# Editing a minibinder against a Bacillariaceae cystatin/monellin

This site on a cystatin/monellin protein from Bacillariaceae poses a mixed chemical problem. Nonpolar and aromatic side chains sit among polar residues and exposed loop backbone, so a helical binder has to cover greasy surface without stranding groups that need hydrogen bonds. All structures and outcomes here are model predictions, not experimental results.

Target sequence: MVIPGGHSESKKEISTHIRNIADQVRTELEGKVGVKFHDYEVLEYKQQVVAGMVYHLKIRIDDDLATYNCIHVRVFNPLPYTNQGPEVQKYEMQKSTEDPLETL

Starting binder, 91 residues: SEEELEKELLKNPNPFKVIIAAIYIMAKNVFGDEEEEESEEDKELLKQFKALLKRESKKLKLSKKQKKKVKAIMNAKTKKEFIKELYKALQ

A model of the two together, with the target as the first chain:
């Protein structure tokens, strides 16, 4: 069910801030997945304000011509004054570019 | 800059200003250019920021002056007004 009035469309315009978030979690994500990514480009994201920020990211991790070359990742970035960095909460592998970015 | 603001708050920790600065930084990152038209997503994110401010400010015993600043921020109707009121509260 779509959440009325609260659902945000994913965004494809990727700011330096979003790239920095993705970069900060790359090593953790590779560790959880168990592989080193050959590519690492954020294609879309969603964001939500909680006790910090929750980001949902669609990241291309393989050749752009490959079919299932994306990962969907839920990242939590705590409030700045906690001095804690962003963390990977959930992920789903083997996504295509066309698979819609949904909350995890 | 955000880094300079964060550093200054850590040197002279005012819990109220720390919360306001954190929300200001987050809002600047989320809304980017506040001169752009309000989208429906912007309106929803604004509600979420206000909820965050309310939750975090409840953890503090606010002075009358600080309560007035929070009220002004909560009354903002647009992302531009919200960022403006946050900045004013940091001064």
């Amino acid at each position: 069910m779509v959440i009325p009035g609260g659902h945000s469309e994913s965004k494809k315009e990727i700011s330096t801030h979003i790239r920095n978030i993705a970069d900060q979690v790359r090593t953790e994500l590779e560790g959880k997945v168990g592989v080193k990514f050959h590519d690492y480009e954020v294609l879309e994201y969603k964001q939500q304000v909680v006790a910090g920020m929750v980001y949902h990211l669609k990241i291309r991790i393989d050749d752009d011509l490959a079919t299932y070359n994306c990962i969907h990742v839920r990242v939590f970035n705590p409030l700045p004054y906690t001095n804690q960095g962003p963390e990977v909460q959930k992920y789903e592998m083997q996504k295509s570019t066309e698979d819609p970015l949904e909350t995890l | 800059s955000e880094e300079e603001l964060e550093k200054e708050l850590l040197k002279n920790p005012n819990p109220f200003k720390v919360i306001i600065a954190a929300i200001y930084i987050m809002a600047k990152n989320v809304f980017g250019d506040e001169e752009e038209e309000e989208s429906e997503e912007d309106k929803e994110l604004l509600k979420q920021f206000k909820a965050l401010l309310k939750r975090e400010s409840k953890k503090l015993k606010l002075s009358k002056k600080q309560k007035k600043k929070v009220k002004a921020i909560m009354n903002a109707k647009t992302k531009k007004e919200f960022i403006k009121e946050l900045y004013k509260a940091l001064q």

Binder helix 2 lies across target M53, P80 and Y81, while helix 3 runs past target S8, V49 and L79. Each variant is built on and compared with the reference, the best design so far.

## V18R and E41D

V18 in helix 2 rests on target Y81, and E41 in helix 3 on target S8. The edits are expected to help, and this variant becomes the reference. R18 only grazes target Y81, D41 keeps the serine contact, and binder L10 now meets target P80 and Y81. That added packing may explain the gain, though neither edit is isolated.

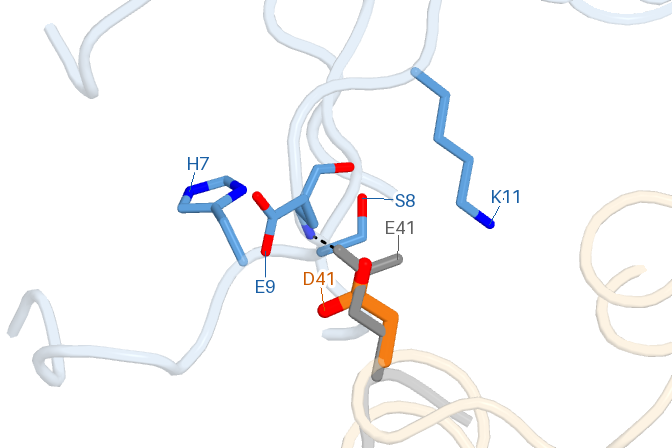
E41D beside target S8, E9 and K11, with the old side chain gray, the new one orange and target residues blue. Throughout, dashed lines are the polar contacts of just the one model drawn; some don't hold up in repeat predictions, and the text doesn't count them.

## D41T and E56V

In helix 3, D41 touches target S8 and E56 hydrogen-bonds to target Y81. The variant is expected to be a weaker binder. T41 keeps its contact, but V56 has no steady partner and binder L52 leaves target L79. The lost hydrogen bond is a plausible cause.

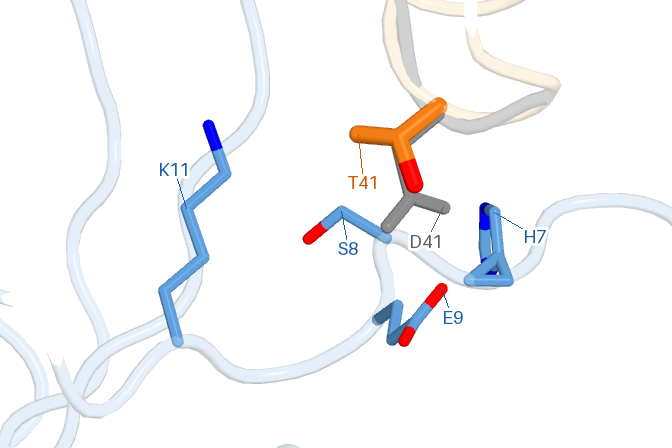
D41T beside target S8, E9 and K11.

## E44L, Q48R, L52V and E56R

Along helix 3, E44 touches target G6, Q48 bonds to the backbone of target V49, L52 covers target V49 and L79, and E56 bonds to target Y81. By the model, this variant is far less likely to bind. It cannot be placed reliably, perhaps because so many contacts are disturbed together.

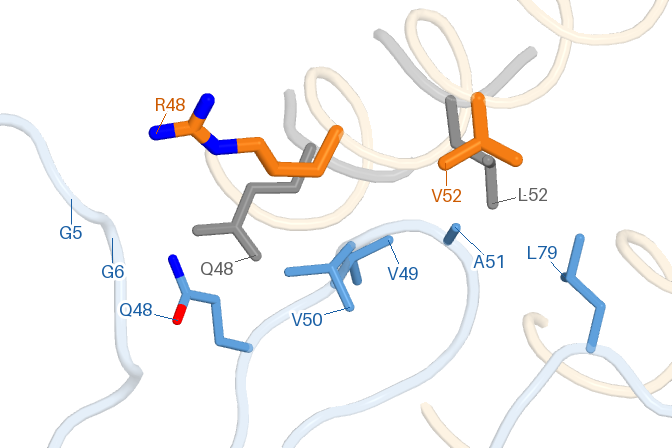
L52V and Q48R with target G6, V49, V50 and L79.

## L10M, I19F, V30T and L45T

L10 in helix 1 meets target P80 and Y81. In helix 2, I19 grazes target Y81 and V30 covers target Q47 and M53, while L45 in helix 3 also meets that glutamine. The edits are expected to hurt.

M10 keeps its contacts and F19 presses on target Y81, but both threonines make only faint contact. Binder L52 loses target L79 and binder E56 loses its hydrogen bond, which may outweigh the aromatic packing.

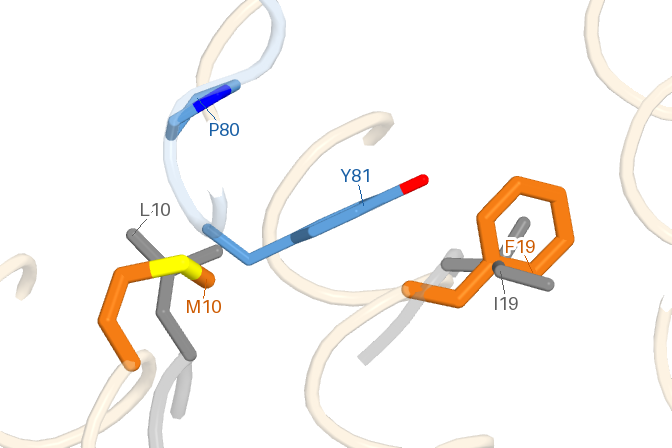
L10M and I19F beside target P80 and Y81.

## V30I, E44N, L45D and R55H

V30 and L45 share target Q47, E44 touches target G6, and R55 in helix 3 brushes target V50 and A51. A much weaker binder is expected. I30 keeps its packing, N44 loosens, D45 bonds to target Q47 and H55 meets target M1, while binder L52 loses target L79. New polar contacts may not repay the cost of putting a charge in leucine's place.

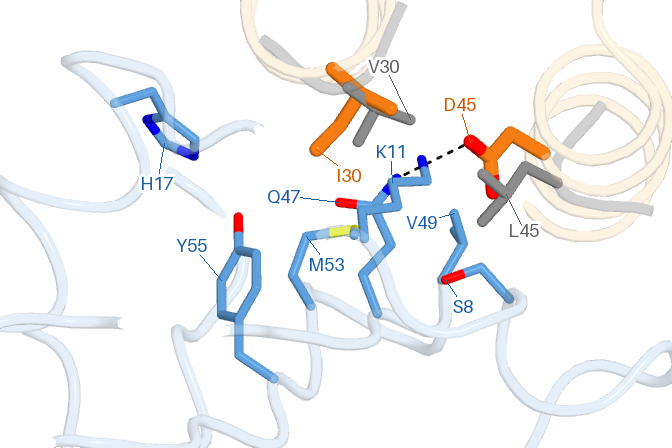
V30I and L45D near target Q47, V49 and M53.

## R18K, N29A, D41P and F49Y

R18 grazes target Y81, N29 in helix 2 meets target H17, D41 touches target S8, and F49 in helix 3 lies against target V49. These edits are expected to hurt badly. No dependable complex emerges. Proline could disrupt helix 3 and a tyrosine hydroxyl could be hard to bury, but the effects cannot be separated.

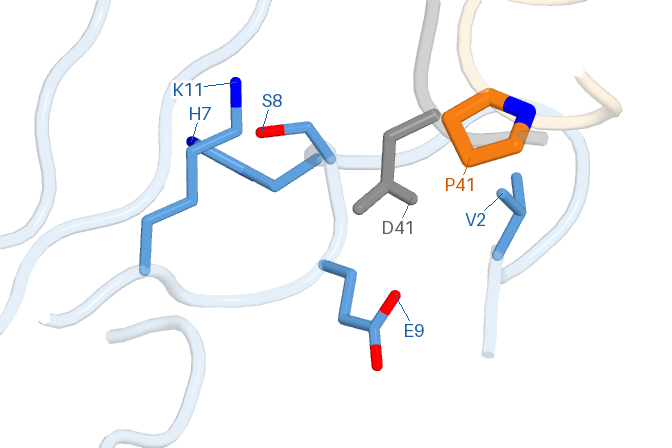
D41P with target S8, E9 and K11.

## A22V

A22 in helix 2 sits against target P80 and Y81. With valine, binding is less likely, by the model. V22 keeps both contacts, but binder L10, M26 and L52 lose target Y81, P80 and L79, respectively. The branched side chain probably props the surfaces apart.

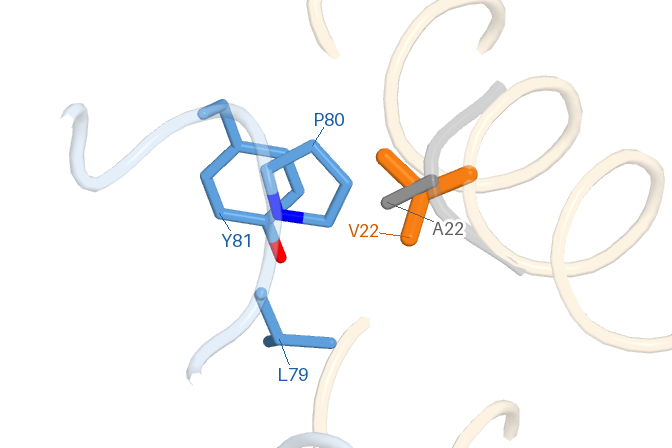
A22V beside target L79, P80 and Y81.

## F49Q

F49 lays its ring against target V49. This edit alone is expected to weaken binding greatly. Q49 still reaches the valine, but surrounding contacts rearrange, with binder M26 losing target L79 and P80 and binder V30 losing target Q47. A flexible amide seems a poor substitute for a broad nonpolar ring.

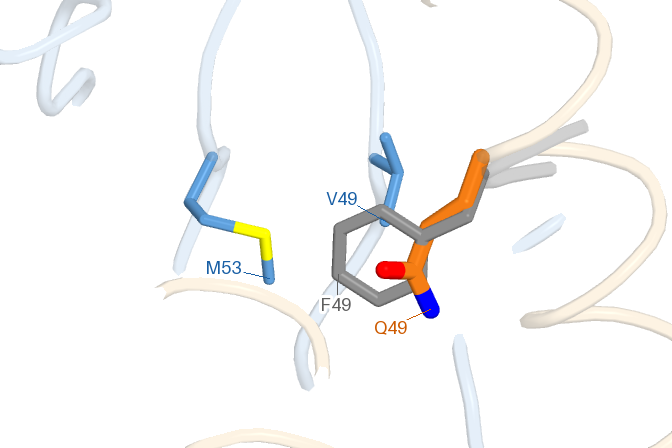
F49Q beside target V49 and M53.

## A22F and E44Q

A22 touches target P80 and Y81, and E44 touches target G6. The pair is expected to hurt severely. The binder shifts, with F22 reaching target G52, M53, L79 and P80 while binder M26 loses target G52 and L79. Q44 bonds to the backbone of target G6. As with valine, excess bulk at position 22 is the likely problem.

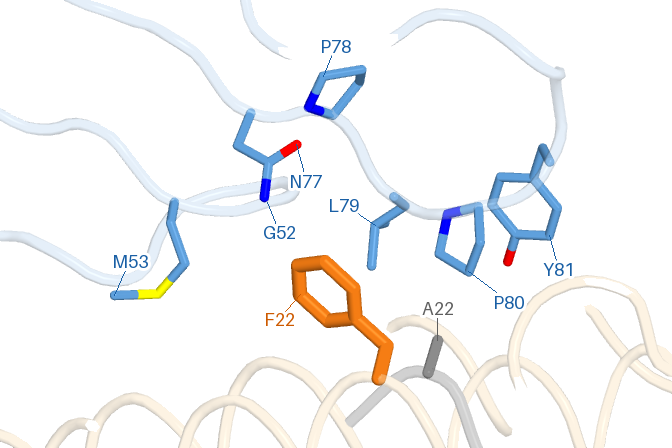
A22F among target G52, M53, L79, P80 and Y81.

## I19L, D41Q, D42P and L52R

I19 brushes target Y81, D41 meets target S8, neighbouring D42 has no steady partner, and L52 spans target V49 and L79. The model finds this variant far less likely to bind. Its placement is uncertain. A charge between nonpolar residues and a proline within helix 3 are both plausible liabilities.

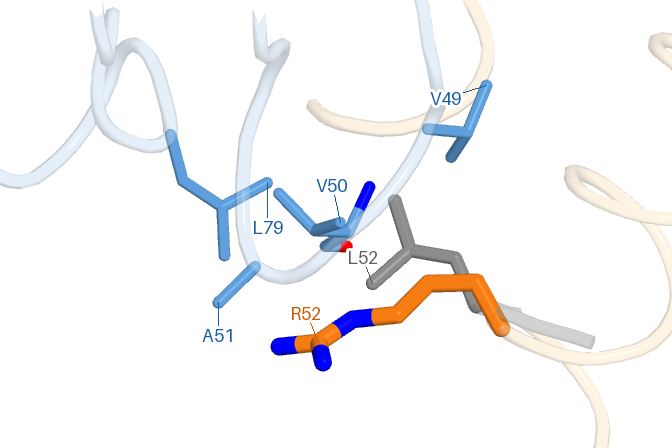
L52R with target V49, V50, A51 and L79.

## L10W

L10 contacts both target P80 and Y81. Tryptophan is expected to give a weaker binder. W10 keeps only the proline, while binder R18 and I19 settle against the tyrosine. The large indole may fit this pair of rings less well than leucine does.

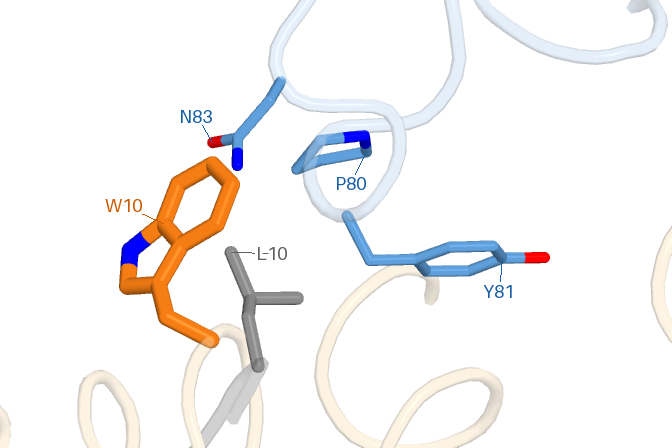
L10W near target P80, Y81 and N83.

## I19M and R55W

Both old contacts are light, I19 with target Y81 and R55 with target V50 and A51. The variant is expected to bind much more weakly. M19 stays in faint contact and W55 turns to target M1. These small contact changes do not explain so large a drop.

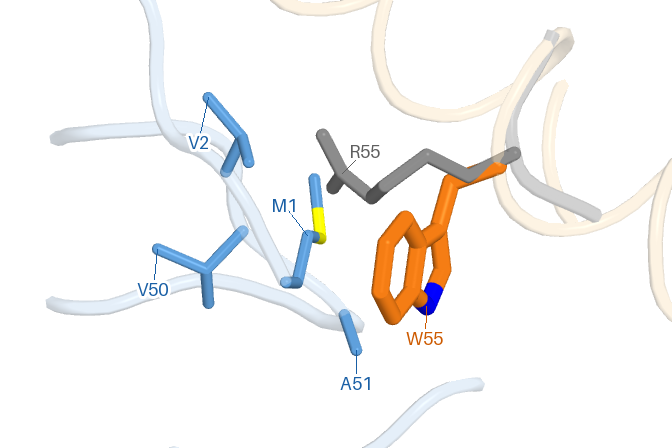
R55W near target M1, V2, V50 and A51.

## A22S

The methyl group of A22 lies against target P80 and Y81. Serine is expected to help, and the edit carries into the new reference. S22 keeps the proline contact and hydrogen-bonds to the backbone of target Y81, while binder E56 gains target L79. Serine apparently adds a polar link without the crowding of valine or phenylalanine.

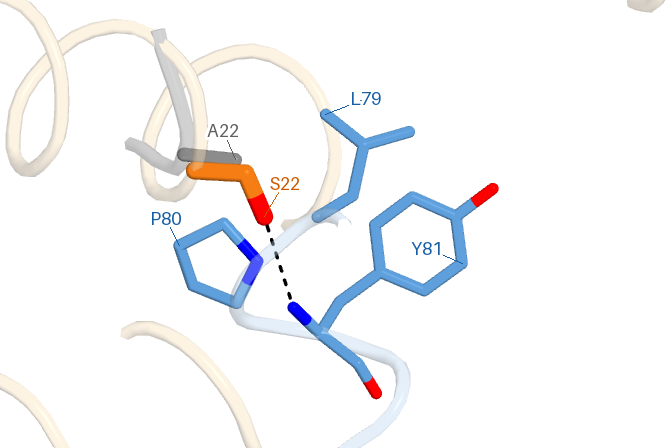
A22S beside target L79, P80 and Y81.

## E44K

E44 now only skims target G6. The charge reversal is expected to make little difference, so the reference stays. K44 rests on that glycine and bonds to the backbone of target H7, and binder D41 bonds to that of target E9. Such bonds may simply replace ones made with water.

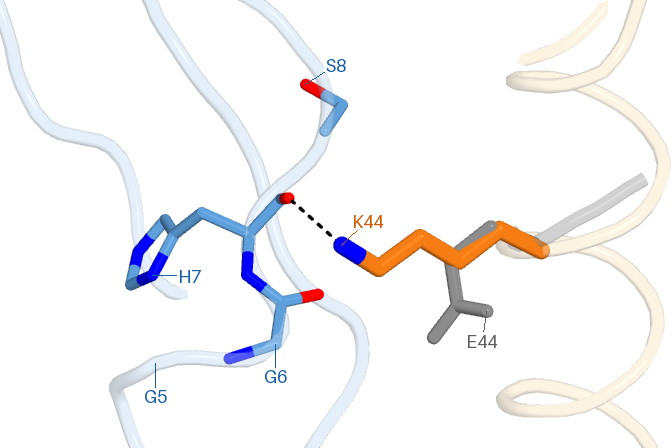
E44K beside target G6, H7 and S8.

## L10D, V30A, L52N and E56D

L10 covers target P80 and Y81, V30 target Q47 and M53, and L52 target V49 and L79, while E56 touches target L79 and bonds to target Y81. Binding is far less likely, by the model. No reliable arrangement is found, probably because the edits remove much nonpolar surface and shorten a hydrogen-bonding side chain.

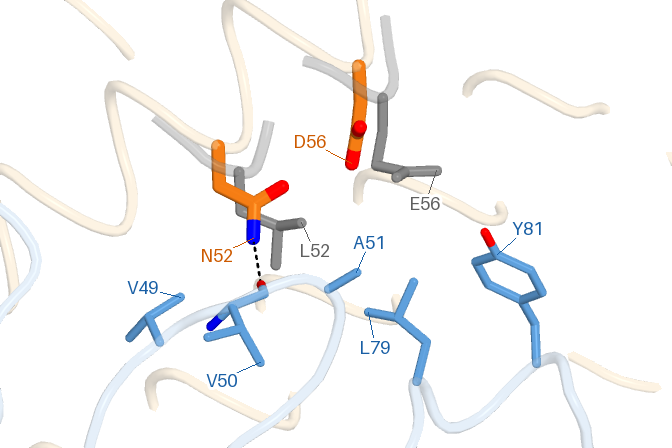
L52N and E56D with target V49, L79 and Y81.

## I19V, V30T, Q66E and I83V

I19 grazes target Y81 and V30 meets target Q47 and M53. Q66 in helix 4 and I83 in helix 5 have no steady target contact. The variant is expected to be a stronger binder and becomes the reference.

V19 and E56 now pack against target Y81, T30 loosens, and binder M26 loses target L79. E66 and V83 remain off the interface. Closer packing around the tyrosine may be responsible, but no single edit can be credited, and V30T also appears in an earlier variant that fares worse.

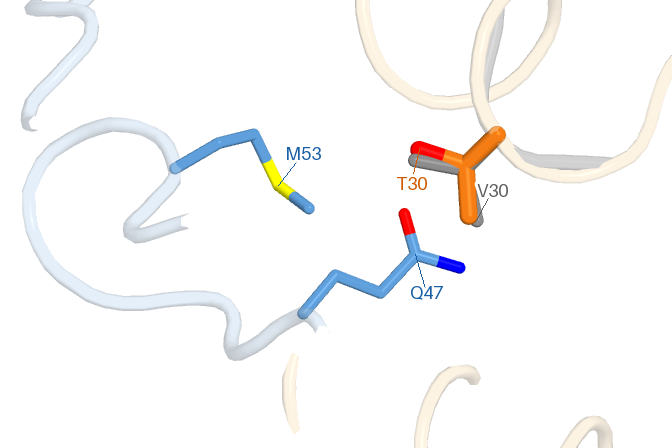
V30T beside target Q47 and M53.

## S22A, I25L, F49Y and L52Q

In helix 2, S22 bonds to the backbone of target Y81 and I25 touches target P80. F49 and L52 share target V49, with L52 also reaching target L79. The edits are expected to hurt greatly.

A22 loses the hydrogen bond and L25 loses its contact. Y49 and Q52 stay on target V49, but Q52 gives up target L79 and bonds to the backbone of target V50. That bond apparently cannot offset the losses.

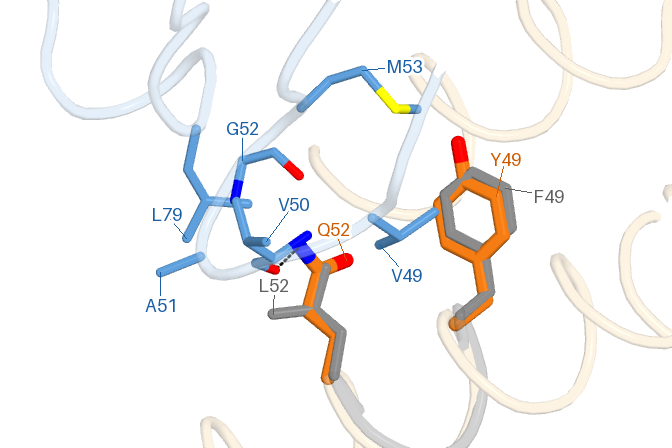
L52Q and F49Y near target V49, V50, M53 and L79.

## L52W

L52 bridges target V49 and L79. With tryptophan, a far weaker binder is expected. The model cannot settle on a bound arrangement. Since tryptophan is also hydrophobic, size and shape probably matter here.

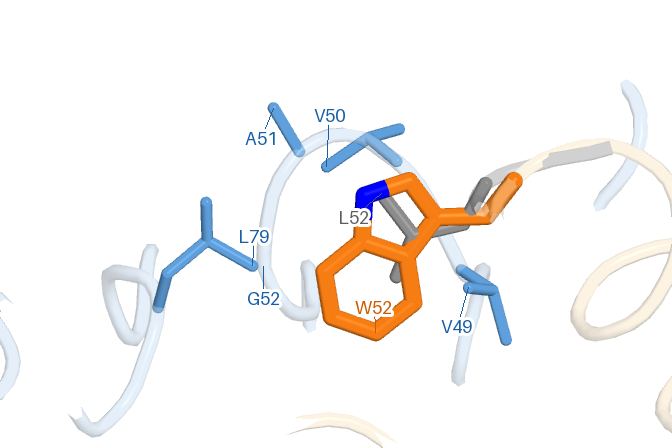
L52W with target V49, V50, A51 and L79.

## The best design and what the predictions favor

The best design carries V18R, I19V, A22S, V30T, E41D, Q66E and I83V, and is expected to be a much stronger binder than the start.

Final sequence: SEEELEKELLKNPNPFKRVIASIYIMAKNTFGDEEEEESEDDKELLKQFKALLKRESKKLKLSKKEKKKVKAIMNAKTKKEFVKELYKALQ

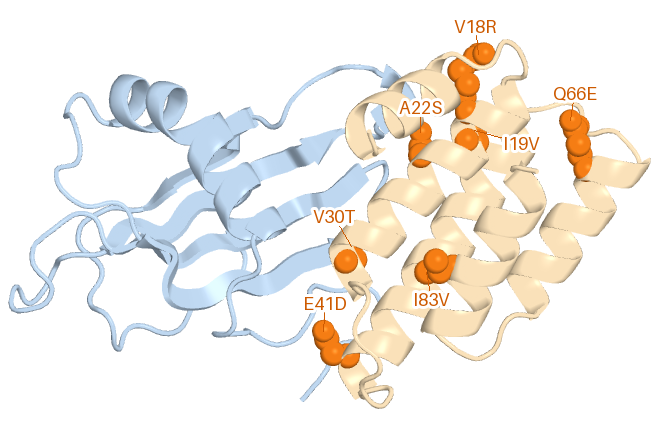
The final complex, with the target pale blue, the binder pale orange and side chains that differ from the start as orange spheres.

The predictions favor well-fitted nonpolar cover for target V49 and L79, with phenylalanine at binder position 49 and leucine at 52. Around target P80 and Y81, they favor leucine at 10 and a small hydrogen-bonding serine at 22. Single edits support these four choices.

Other contacts are less directly tested. Binder V19, I25 and M26 add packing around the same loop, and E56 bonds to target Y81. Binder Q48 and R55 bond to the backbone of target V49 and V50, respectively, and binder D41 forms a salt bridge with target K11. Binder position 44 tolerates either charge.

The predictions disfavor extra bulk at 10, 22 and 52 and a polar amide at 49. On the weaker evidence of combined edits, they also disfavor polar residues at 45 and 52, proline in helix 3, and replacing binder R55 or E56.